Editing an antibody Fv against a DUF2188 family protein

The target was a DUF2188 family protein from a Chitinophaga species: MPWYNGDYPPSYKNKPVKVRNKAVEIANALLAEGMPEGVAIATGLKRARETFSNKNANKSRKKPLSTKRSRAKSDDEDSHV

The starting Fv, numbered sequentially along each chain, was: VH: QVQLVQSGAEVKKPGSSVKVSCKASGGTRGINVNSWVRQAPGQGLEWMGWIIFNYGDTNYAQKFQGRVIITADESSNTAYMELNSLKSEDTAVYYCAKLVPLPDKGGSSPYSLALAIWGQGTMVTVSS VL: DIVLTQTPLSLPVSLGDQASISCRSSQSLLDSNGNTELHWYLQKPGQSPKLLIYKVSNRFSGVPDRFSGSGSGTDFTLKISRVEAEDLGVYFCSQTDEYLRITFGAGTKLELK

In silico complex, binder last:
């Protein structure tokens, strides 16, 4: 089910606000296209992390782009971007 | 009407790799999940994994985790399946297929996802 | 992984017979949303598999009404009311879980006696 008005899935609780908001946006779009909720949640988070990864890199100023995937939990198994 | 066209048959030696392509013609709308299924001679169907084109996310069957790599090129509407460290047991026809949202008249979800569109298959033979 | 067990593995028939194919799963396929993603495919000789029935009982576009699916929980059945020559081939049941992971039954070969 989609999340509105600052709501989010429980697994997004400890994510930075910019990452969480982007993840919700992507997850809602995937739900609207018929994806199951678990897939939408996982893809939303993975894609949101990739969107902000070079902005959070040690750079953070102007650096070479890295396509480094987050390897925290299972986001490494599913790529929904 | 979407069609999936796969690359041609291949003969490989044990220990090598194979990369099979799957091009969608006729365009795709909405979410695009490309799945790979293989069938050894005289055997049943075995799901290998999928990729979500627009997002690049993958999911692999445990049996193939670490040996299979599924990728996509959105600009050419082409998915690829690479299987590494080939063994004779990998001799099979490899199919690409799309998970398609289908209307549902009975459930709480408006859609069901099933493999509604299949490629023609690619024979991969692994022999010494 | 969810295991699907099909019976029989071979089903010899005469044209015009009724045919019945069973698929049993190792666990309930009723998901947390009340859906059951159990599907049937037909692979005719020399062809790719084709979707026949989705979500237990829905006929895919172009599938004749002599095909029907039923069942719930762990037990599912595909029936063909009057077998025709074009129905010969191998029938696979399949399930798709909430993460879109897929498994197949071993197949049931429908063949002439």
């Amino acid at each position: 089910m989609p999340w509105y008005n600052g709501d989010y899935p429980p697994s997004y609780k400890n994510k930075p606000v910019k990452v969480r908001n982007k993840a919700v946006e992507i997850a809602n779009a995937l739900l609207a296209e018929g994806m199951p909720e678990g897939v939408a949640i996982a893809t939303g988070l993975k894609r949101a992390r990739e969107t902000f990864s070079n902005k959070n890199a040690n750079k953070s100023r102007k650096k070479p782009l890295s396509t480094k995937r987050s390897r925290a939990k299972s986001d490494d198994e599913d790529s929904h971007v | 009407q979407v069609q999936l066209v796969q690359s041609g048959a291949e003969v490989k030696k044990p220990g090598s790799s194979v990369k099979v392509s799957c091009k969608a013609s006729g365009g795709t709308r909405g979410i695009n999940v490309n799945s790979w299924v293989r069938q050894a001679p005289g055997q049943g169907l075995e799901w290998m994994g999928w990729i979500i084109f627009n997002y690049g996310d993958t999911n692999y069957a445990q049996k193939f985790q670490g040996r299979v790599i599924i990728t996509a090129d959105e600009s050419s509407n082409t998915a690829y399946m690479e299987l590494n460290s080939l063994k004779s047991e990998d001799t099979a026809v490899y199919y690409c297929a799309k998970l398609v949202p289908l209307p549902d008249k009975g459930g709480s979800s408006p859609y069901s996802l099933a493999l509604a569109i299949w490629g023609q298959g690619t024979m991969v033979t692994v022999s010494s | 992984d969810i295991v699907l067990t099909q019976t029989p593995l071979s089903l010899p028939v005469s044209l015009g017979d009724q045919a019945s194919i069973s698929c049993r799963s190792s666990q309930s396929l009723l998901d947390s949303n009340g859906n059951t993603e159990l599907h049937w495919y037909l692979q005719k000789p020399g062809q790719s598999p084709k979707l026949l029935i989705y979500k237990v009982s829905n006929r895919f576009s172009g599938v004749p009404d002599r095909f029907s699916g039923s069942g719930s929980g762990t037990d599912f059945t595909l029936k063909i009311s009057r077998v025709e020559a074009e129905d010969l081939g191998v029938y696979f049941c399949s399930q798709t879980d909430e993460y879109l992971r897929i498994t197949f039954g071993a197949g049931t070969k429908l063949e002439l006696k």

All structures and changes in binding described here were predicted by computer, and none was measured experimentally.

1. Heavy-chain D57E in CDR-H2 and L113Q in CDR-H3 left predicted binding essentially unchanged. The longer glutamate traded aspartate's hydrogen bond to target T43 for a salt bridge with target K46, while glutamine only grazed target P36, against which leucine had packed. The pose shifted, bringing heavy-chain Y111 against target G34, and heavy-chain I31 lost its backbone hydrogen bond to target E33. Gains and losses may have cancelled, and the starting design remained the current lead.

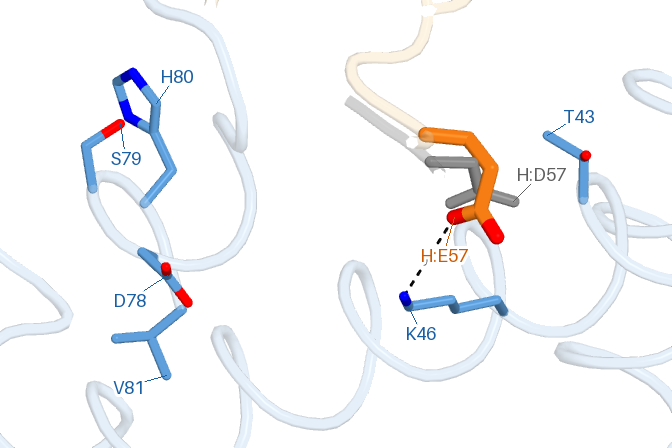
Heavy-chain D57E near target T43 and K46, with the old side chain in gray, the new one in orange and target residues in blue. These views use one predicted model apiece and draw its polar contacts as dashes; the text goes by what most predictions agree on, which may be fewer bonds.

2. Heavy-chain P101K, S108P and Y111H, all in CDR-H3, improved predicted binding and were carried forward. Where tyrosine had only brushed target G34, histidine packed against it and hydrogen-bonded to its backbone, which glycine leaves accessible. The lysine lightly touched target A32 and E33, and position 108 made no lasting contact. Heavy-chain W50 gained packing against target V39, and heavy-chain I31 met target G34 but lost its backbone hydrogen bond to E33. This variant alone could not apportion the credit.

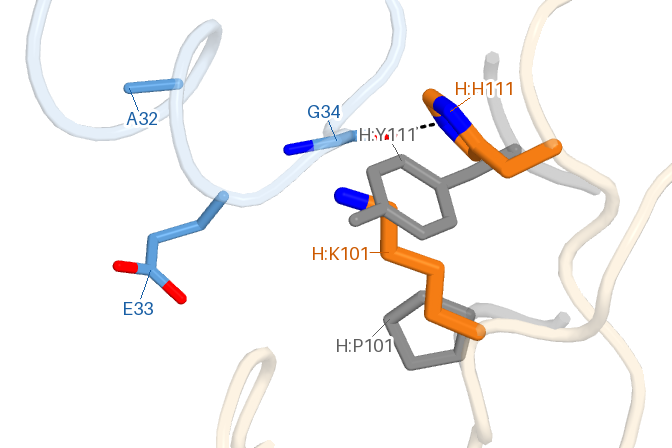
Heavy-chain P101K and Y111H beside target A32, E33 and G34.

3. A variant combining heavy-chain G30W, I52V and L113W with light-chain E98F scored far below the current lead. Heavy-chain I52 in CDR-H2 had packed against target M35 and T43, whereas the other three residues had only skimmed the target. Shortening the isoleucine or crowding the rim with aromatic rings could have been responsible, but the variant could not be placed reliably on the target, leaving the cause open.

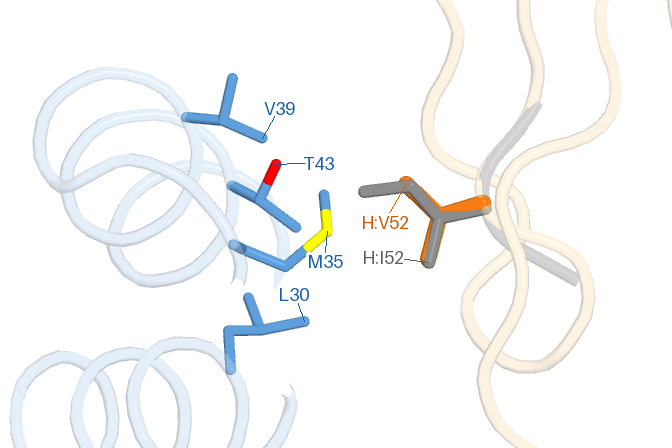
Heavy-chain I52V, laid onto the earlier design's pose, with target L30, M35, V39 and T43.

4. With heavy-chain Y55W in CDR-H2, predicted binding was about the same, and the edit was not kept. Tyrosine had lain against the target's helical residues I26, L30, T43 and R47. In a shifted pose, tryptophan kept the packing against I26 and L30 and a backbone hydrogen bond to R47, but gave up the rest. This partly hydrophobic patch appeared to accept either aromatic ring.

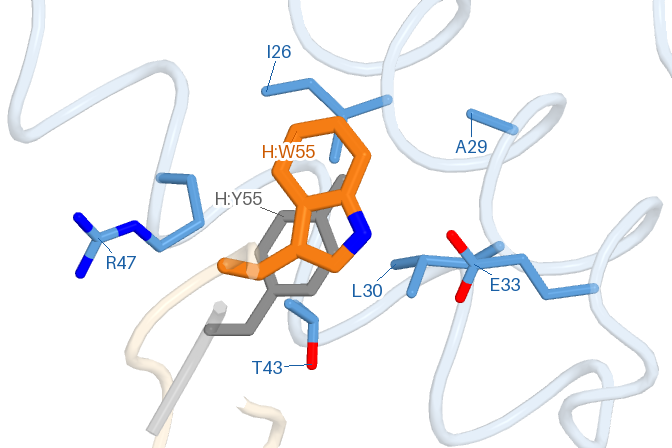
Heavy-chain Y55W with target I26, L30, T43 and R47.

5. Heavy-chain Y55D together with light-chain Y99E in CDR-L3 was predicted to diminish binding sharply, and no dependable pose emerged. The edits removed one ring from the patch around target I26 and L30 and another from target G38. Burying a carboxylate against hydrophobic side chains is costly, which made Y55D a plausible cause, although it was not tested alone.

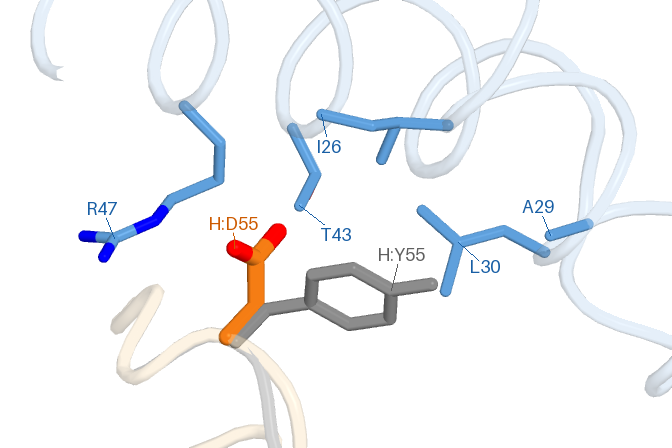
Heavy-chain Y55D, superimposed on the earlier design's pose, with target I26, L30, T43 and R47.

6. Heavy-chain Y55Q and K101H, with light-chain Y99N, came out far behind in the prediction. The same two tyrosines were removed, along with the lysine near target A32 and E33, and the binding geometry was again uncertain. Because neutral amides also fared poorly, added negative charge seemed an incomplete explanation for the previous result. Lost aromatic packing fitted both variants.

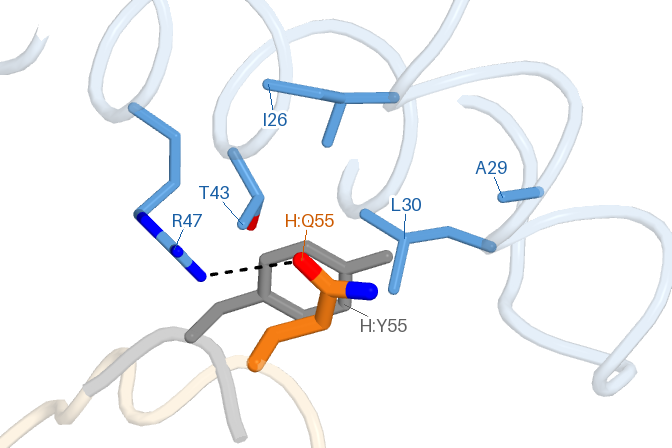
Heavy-chain Y55Q with target I26, L30, T43 and R47.

7. The single reversion heavy-chain K101P reduced predicted binding, so lysine stayed. Both residues made only glancing contact with target E33, but with proline, heavy-chain H111 lost its hydrogen bond to the target G34 backbone and heavy-chain I31 lost its packing there. New packing of heavy-chain L113 against target M35 evidently did not compensate. Lysine therefore contributed in its own right, perhaps by allowing a CDR-H3 conformation that rigid proline disfavored.

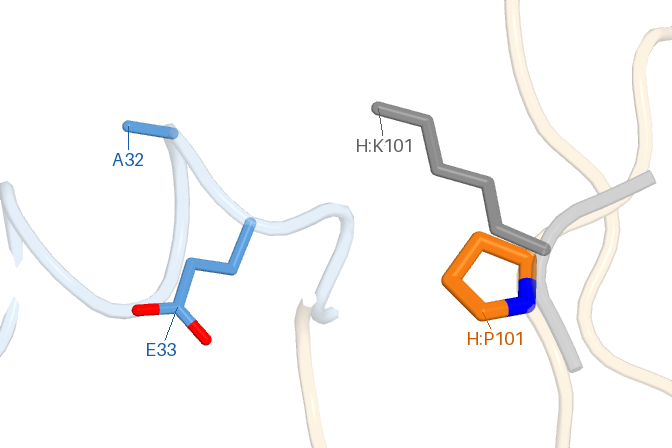
Heavy-chain K101P beside target A32 and E33.

8. Pairing heavy-chain D57M with light-chain Y99S gave a variant that scored above the current lead and replaced it. Methionine gave up the hydrogen bond to target T43 and the salt bridge with K46 but still packed against both, plausibly suiting threonine's methyl group and lysine's hydrocarbon stem. Serine lost tyrosine's contact with target G38 and only brushed V39. As the pose shifted, heavy-chain I31 moved from target G34 and M35 to L30, heavy-chain K101 and L113 settled against target E33 and M35 respectively, and heavy-chain W50 left target V39. Neither edit was isolated, but light-chain Y99 was dispensable here, pointing toward heavy-chain Y55 as the costlier loss in variants 5 and 6.

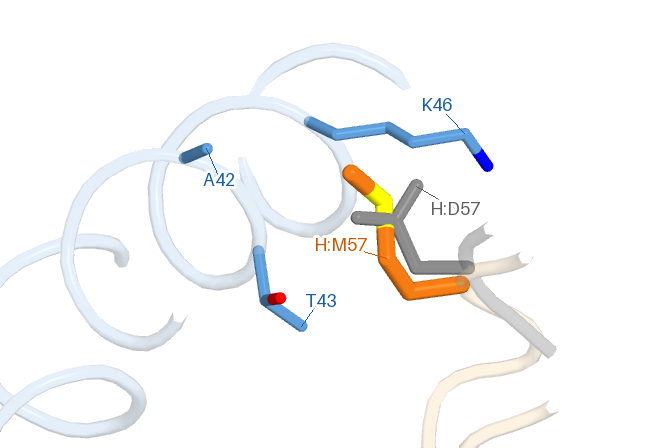
Heavy-chain D57M with target A42, T43 and K46.

9. Heavy-chain P103Y in CDR-H3 made no appreciable difference to predicted binding and was not retained. Although the pose shifted, neither proline nor tyrosine held a contact with the target, so the added ring apparently had nothing to pack against.

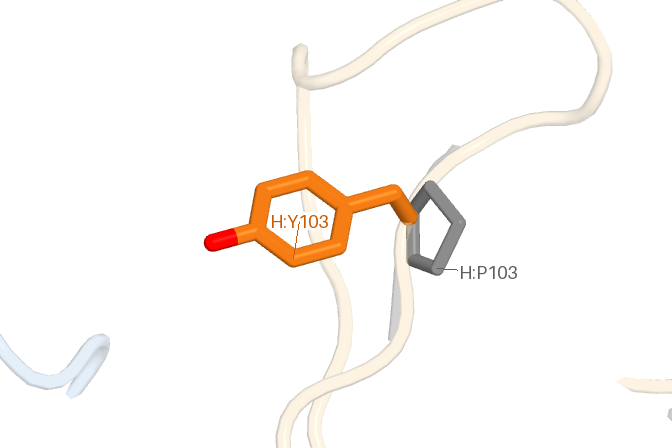
Heavy-chain P103Y, with no target residue close enough to draw.

10. Heavy-chain G30Y, I52S and Y55M greatly reduced predicted binding. The glycine in CDR-H1 had made no stable contact, but the isoleucine and tyrosine had together covered target I26, L30, M35, T43 and R47. A small polar serine and a flexible methionine probably could not replace that packing. With no trustworthy pose for the variant, the individual effects remained unresolved.

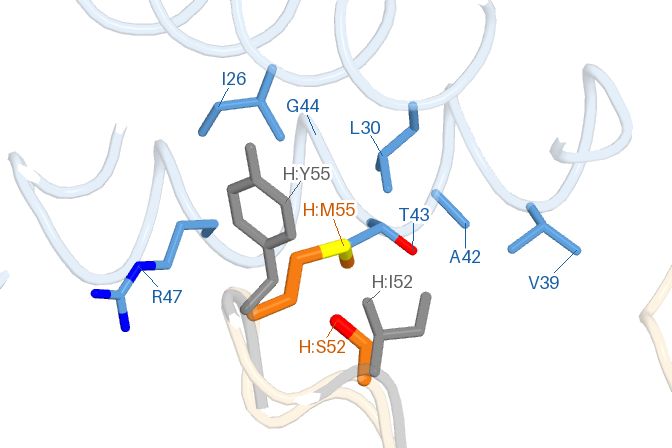
Heavy-chain Y55M and I52S, laid onto the earlier design's pose, with target I26, L30, V39, T43 and R47.

11. Heavy-chain R29L, I31L and V33A in CDR-H1, with G106K in CDR-H3, came out ahead in the prediction, and all four entered the current lead. Leucine at position 31 packed against target A29 and E33 instead of L30 and E33, while alanine kept little of valine's contact with target M35. Heavy-chain W50, I52 and L113 gained packing against target V39, L30 and G34, respectively. Heavy-chain positions 29 and 106 had no persistent contacts before or after. The benefit may have come from a closer fit of the neighboring loops.

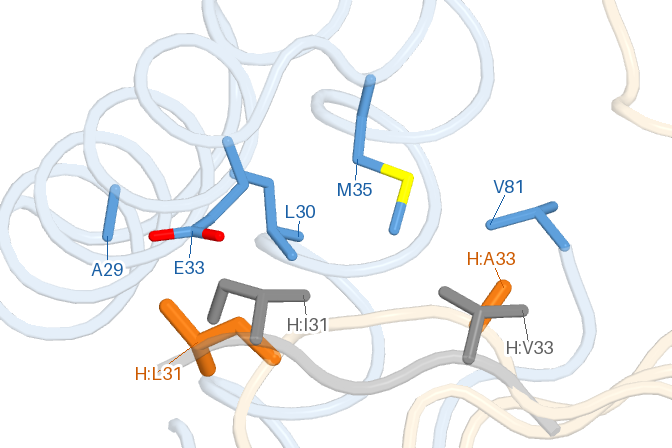
Heavy-chain I31L and V33A with target A29, L30, E33 and M35.

12. Reversing two of those edits, through heavy-chain L31I and A33V, left predicted binding level with the current lead, which was kept. Both restored residues packed against target M35, while heavy-chain I52 lost its packing against target L30 and light-chain L100 lost its own against target M35. The two arrangements seemed interchangeable, suggesting that heavy-chain R29L or G106K had contributed to the previous gain in a way the contacts did not explain.

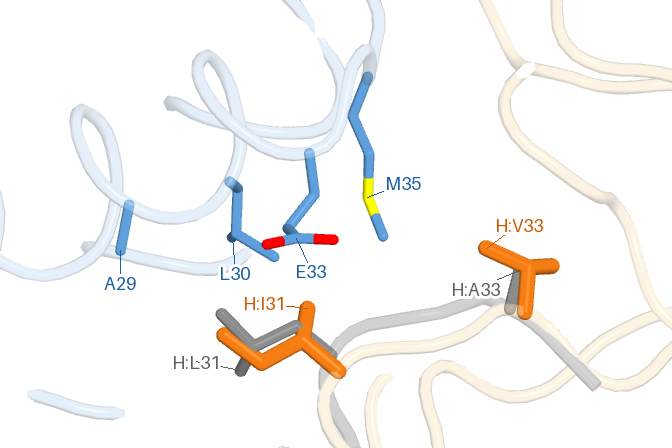
Heavy-chain L31I and A33V with target A29, L30, E33 and M35.

13. Heavy-chain N34V in CDR-H1 was predicted to boost binding and was carried forward. Neither residue steadily touched the target, and the only contact change was that light-chain L100 stopped packing against target M35. The contacts thus did not account for the gain, although valine may have helped support the loop from within the antibody.

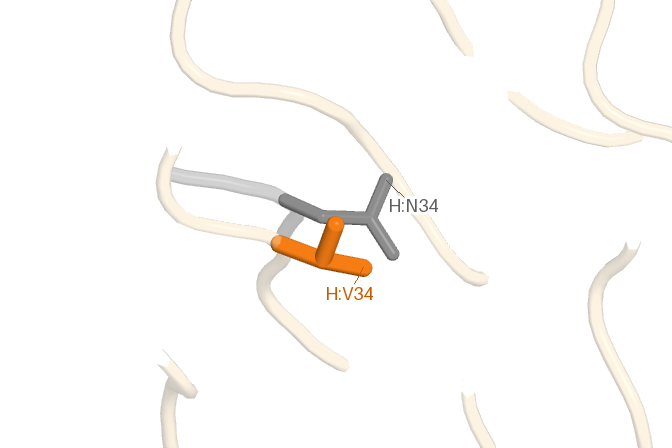
Heavy-chain N34V, with no target residue near enough to show.

14. The heavy-chain N32S variant, also in CDR-H1, scored about even with the current lead and was set aside. Asparagine had hydrogen-bonded to target E33, whereas the shorter serine merely grazed target M35. That bond appeared to add little, as is common when water can satisfy the same polar groups.

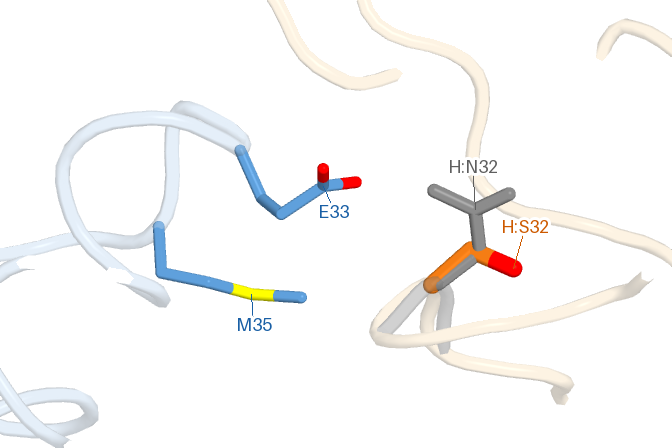
Heavy-chain N32S, with the old binder laid onto the new pose, beside target E33 and M35.

15. After heavy-chain P103Y was combined with light-chain L38F in CDR-L1, predicted binding was effectively unchanged, and neither edit was adopted. Neither position engaged the target before or after. Heavy-chain L31 picked up packing against target L30, to no evident benefit.

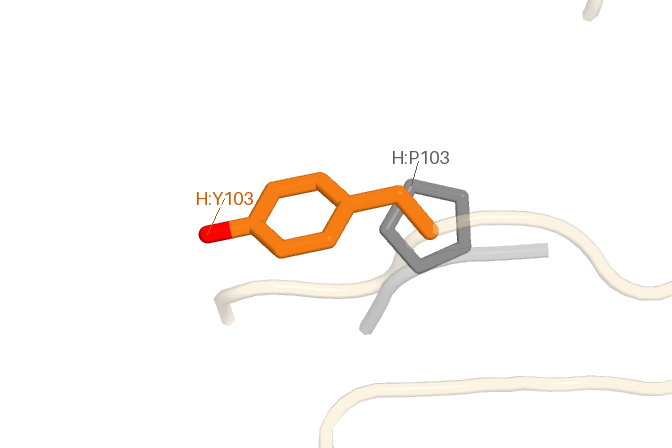
Heavy-chain P103Y, with no target residue within drawing range.

16. Heavy-chain K101I scored far below the current lead. The lysine had by now been hydrogen-bonding to the backbone of target A32 and packing against E33 and G34, and isoleucine kept only the E33 contact. Heavy-chain L113 also lost its packing against target G34, though heavy-chain L31 gained some against target L30. Lysine's reach and positive charge probably suited the end of this target helix, with its free carbonyls and acidic E33, in a way that neither isoleucine nor proline could.

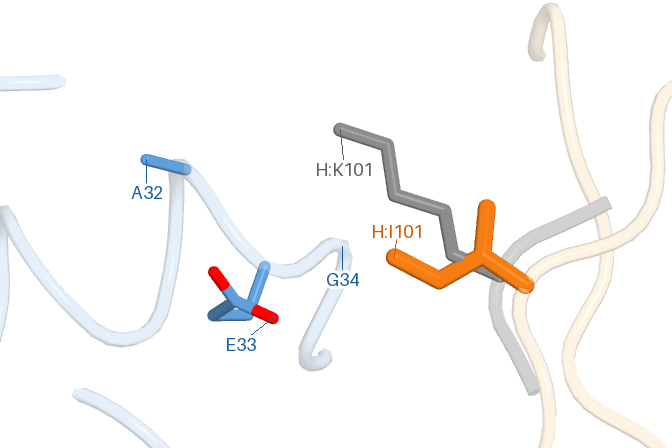
Heavy-chain K101I beside target A32, E33 and G34.

The best design overall was variant 13, which scored far above the starting Fv and had a confidently predicted interface. It carried heavy-chain R29L, I31L, V33A, N34V, D57M, P101K, G106K, S108P and Y111H, with light-chain Y99S.

Its sequence was: VH: QVQLVQSGAEVKKPGSSVKVSCKASGGTLGLNAVSWVRQAPGQGLEWMGWIIFNYGMTNYAQKFQGRVIITADESSNTAYMELNSLKSEDTAVYYCAKLVKLPDKKGPSPHSLALAIWGQGTMVTVSS VL: DIVLTQTPLSLPVSLGDQASISCRSSQSLLDSNGNTELHWYLQKPGQSPKLLIYKVSNRFSGVPDRFSGSGSGTDFTLKISRVEAEDLGVYFCSQTDESLRITFGAGTKLELK

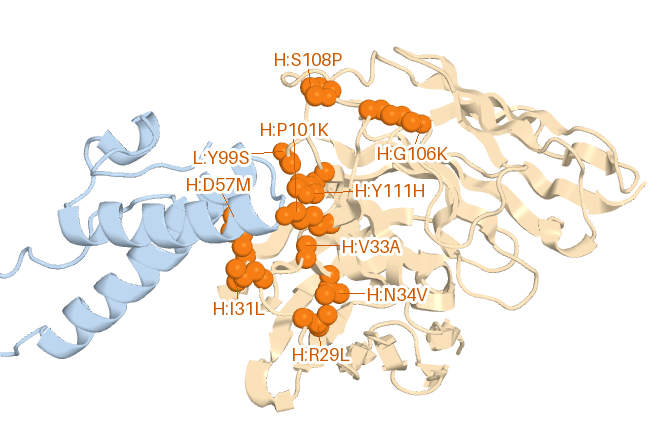
The whole final complex, with the target in pale blue, the binder in pale orange and side chains that differ from the start as orange spheres.

The predictions favored a largely hydrophobic CDR-H2 surface against the target's helices. Heavy-chain position 55 did best with an aromatic ring, tyrosine or tryptophan, over target I26 and L30. Around it, heavy-chain I52 covered target L30, M35 and T43, heavy-chain W50 met target V39, and heavy-chain M57 lay along target A42, T43 and K46 without needing a salt bridge.

At the target's helix end and adjoining loop, the clearest preference was for lysine at heavy-chain position 101, reaching target A32, E33 and G34. Heavy-chain L113 and light-chain L100 supplied aliphatic packing along target G34 to P36. Heavy-chain positions 31 to 33 tolerated conservative changes, and valine was favored at 34 despite making no direct contact. The predictions argued against proline or isoleucine at heavy-chain position 101 and, less certainly because those edits came in groups, against removing the ring at 55, shrinking 52 or adding bulk at 30.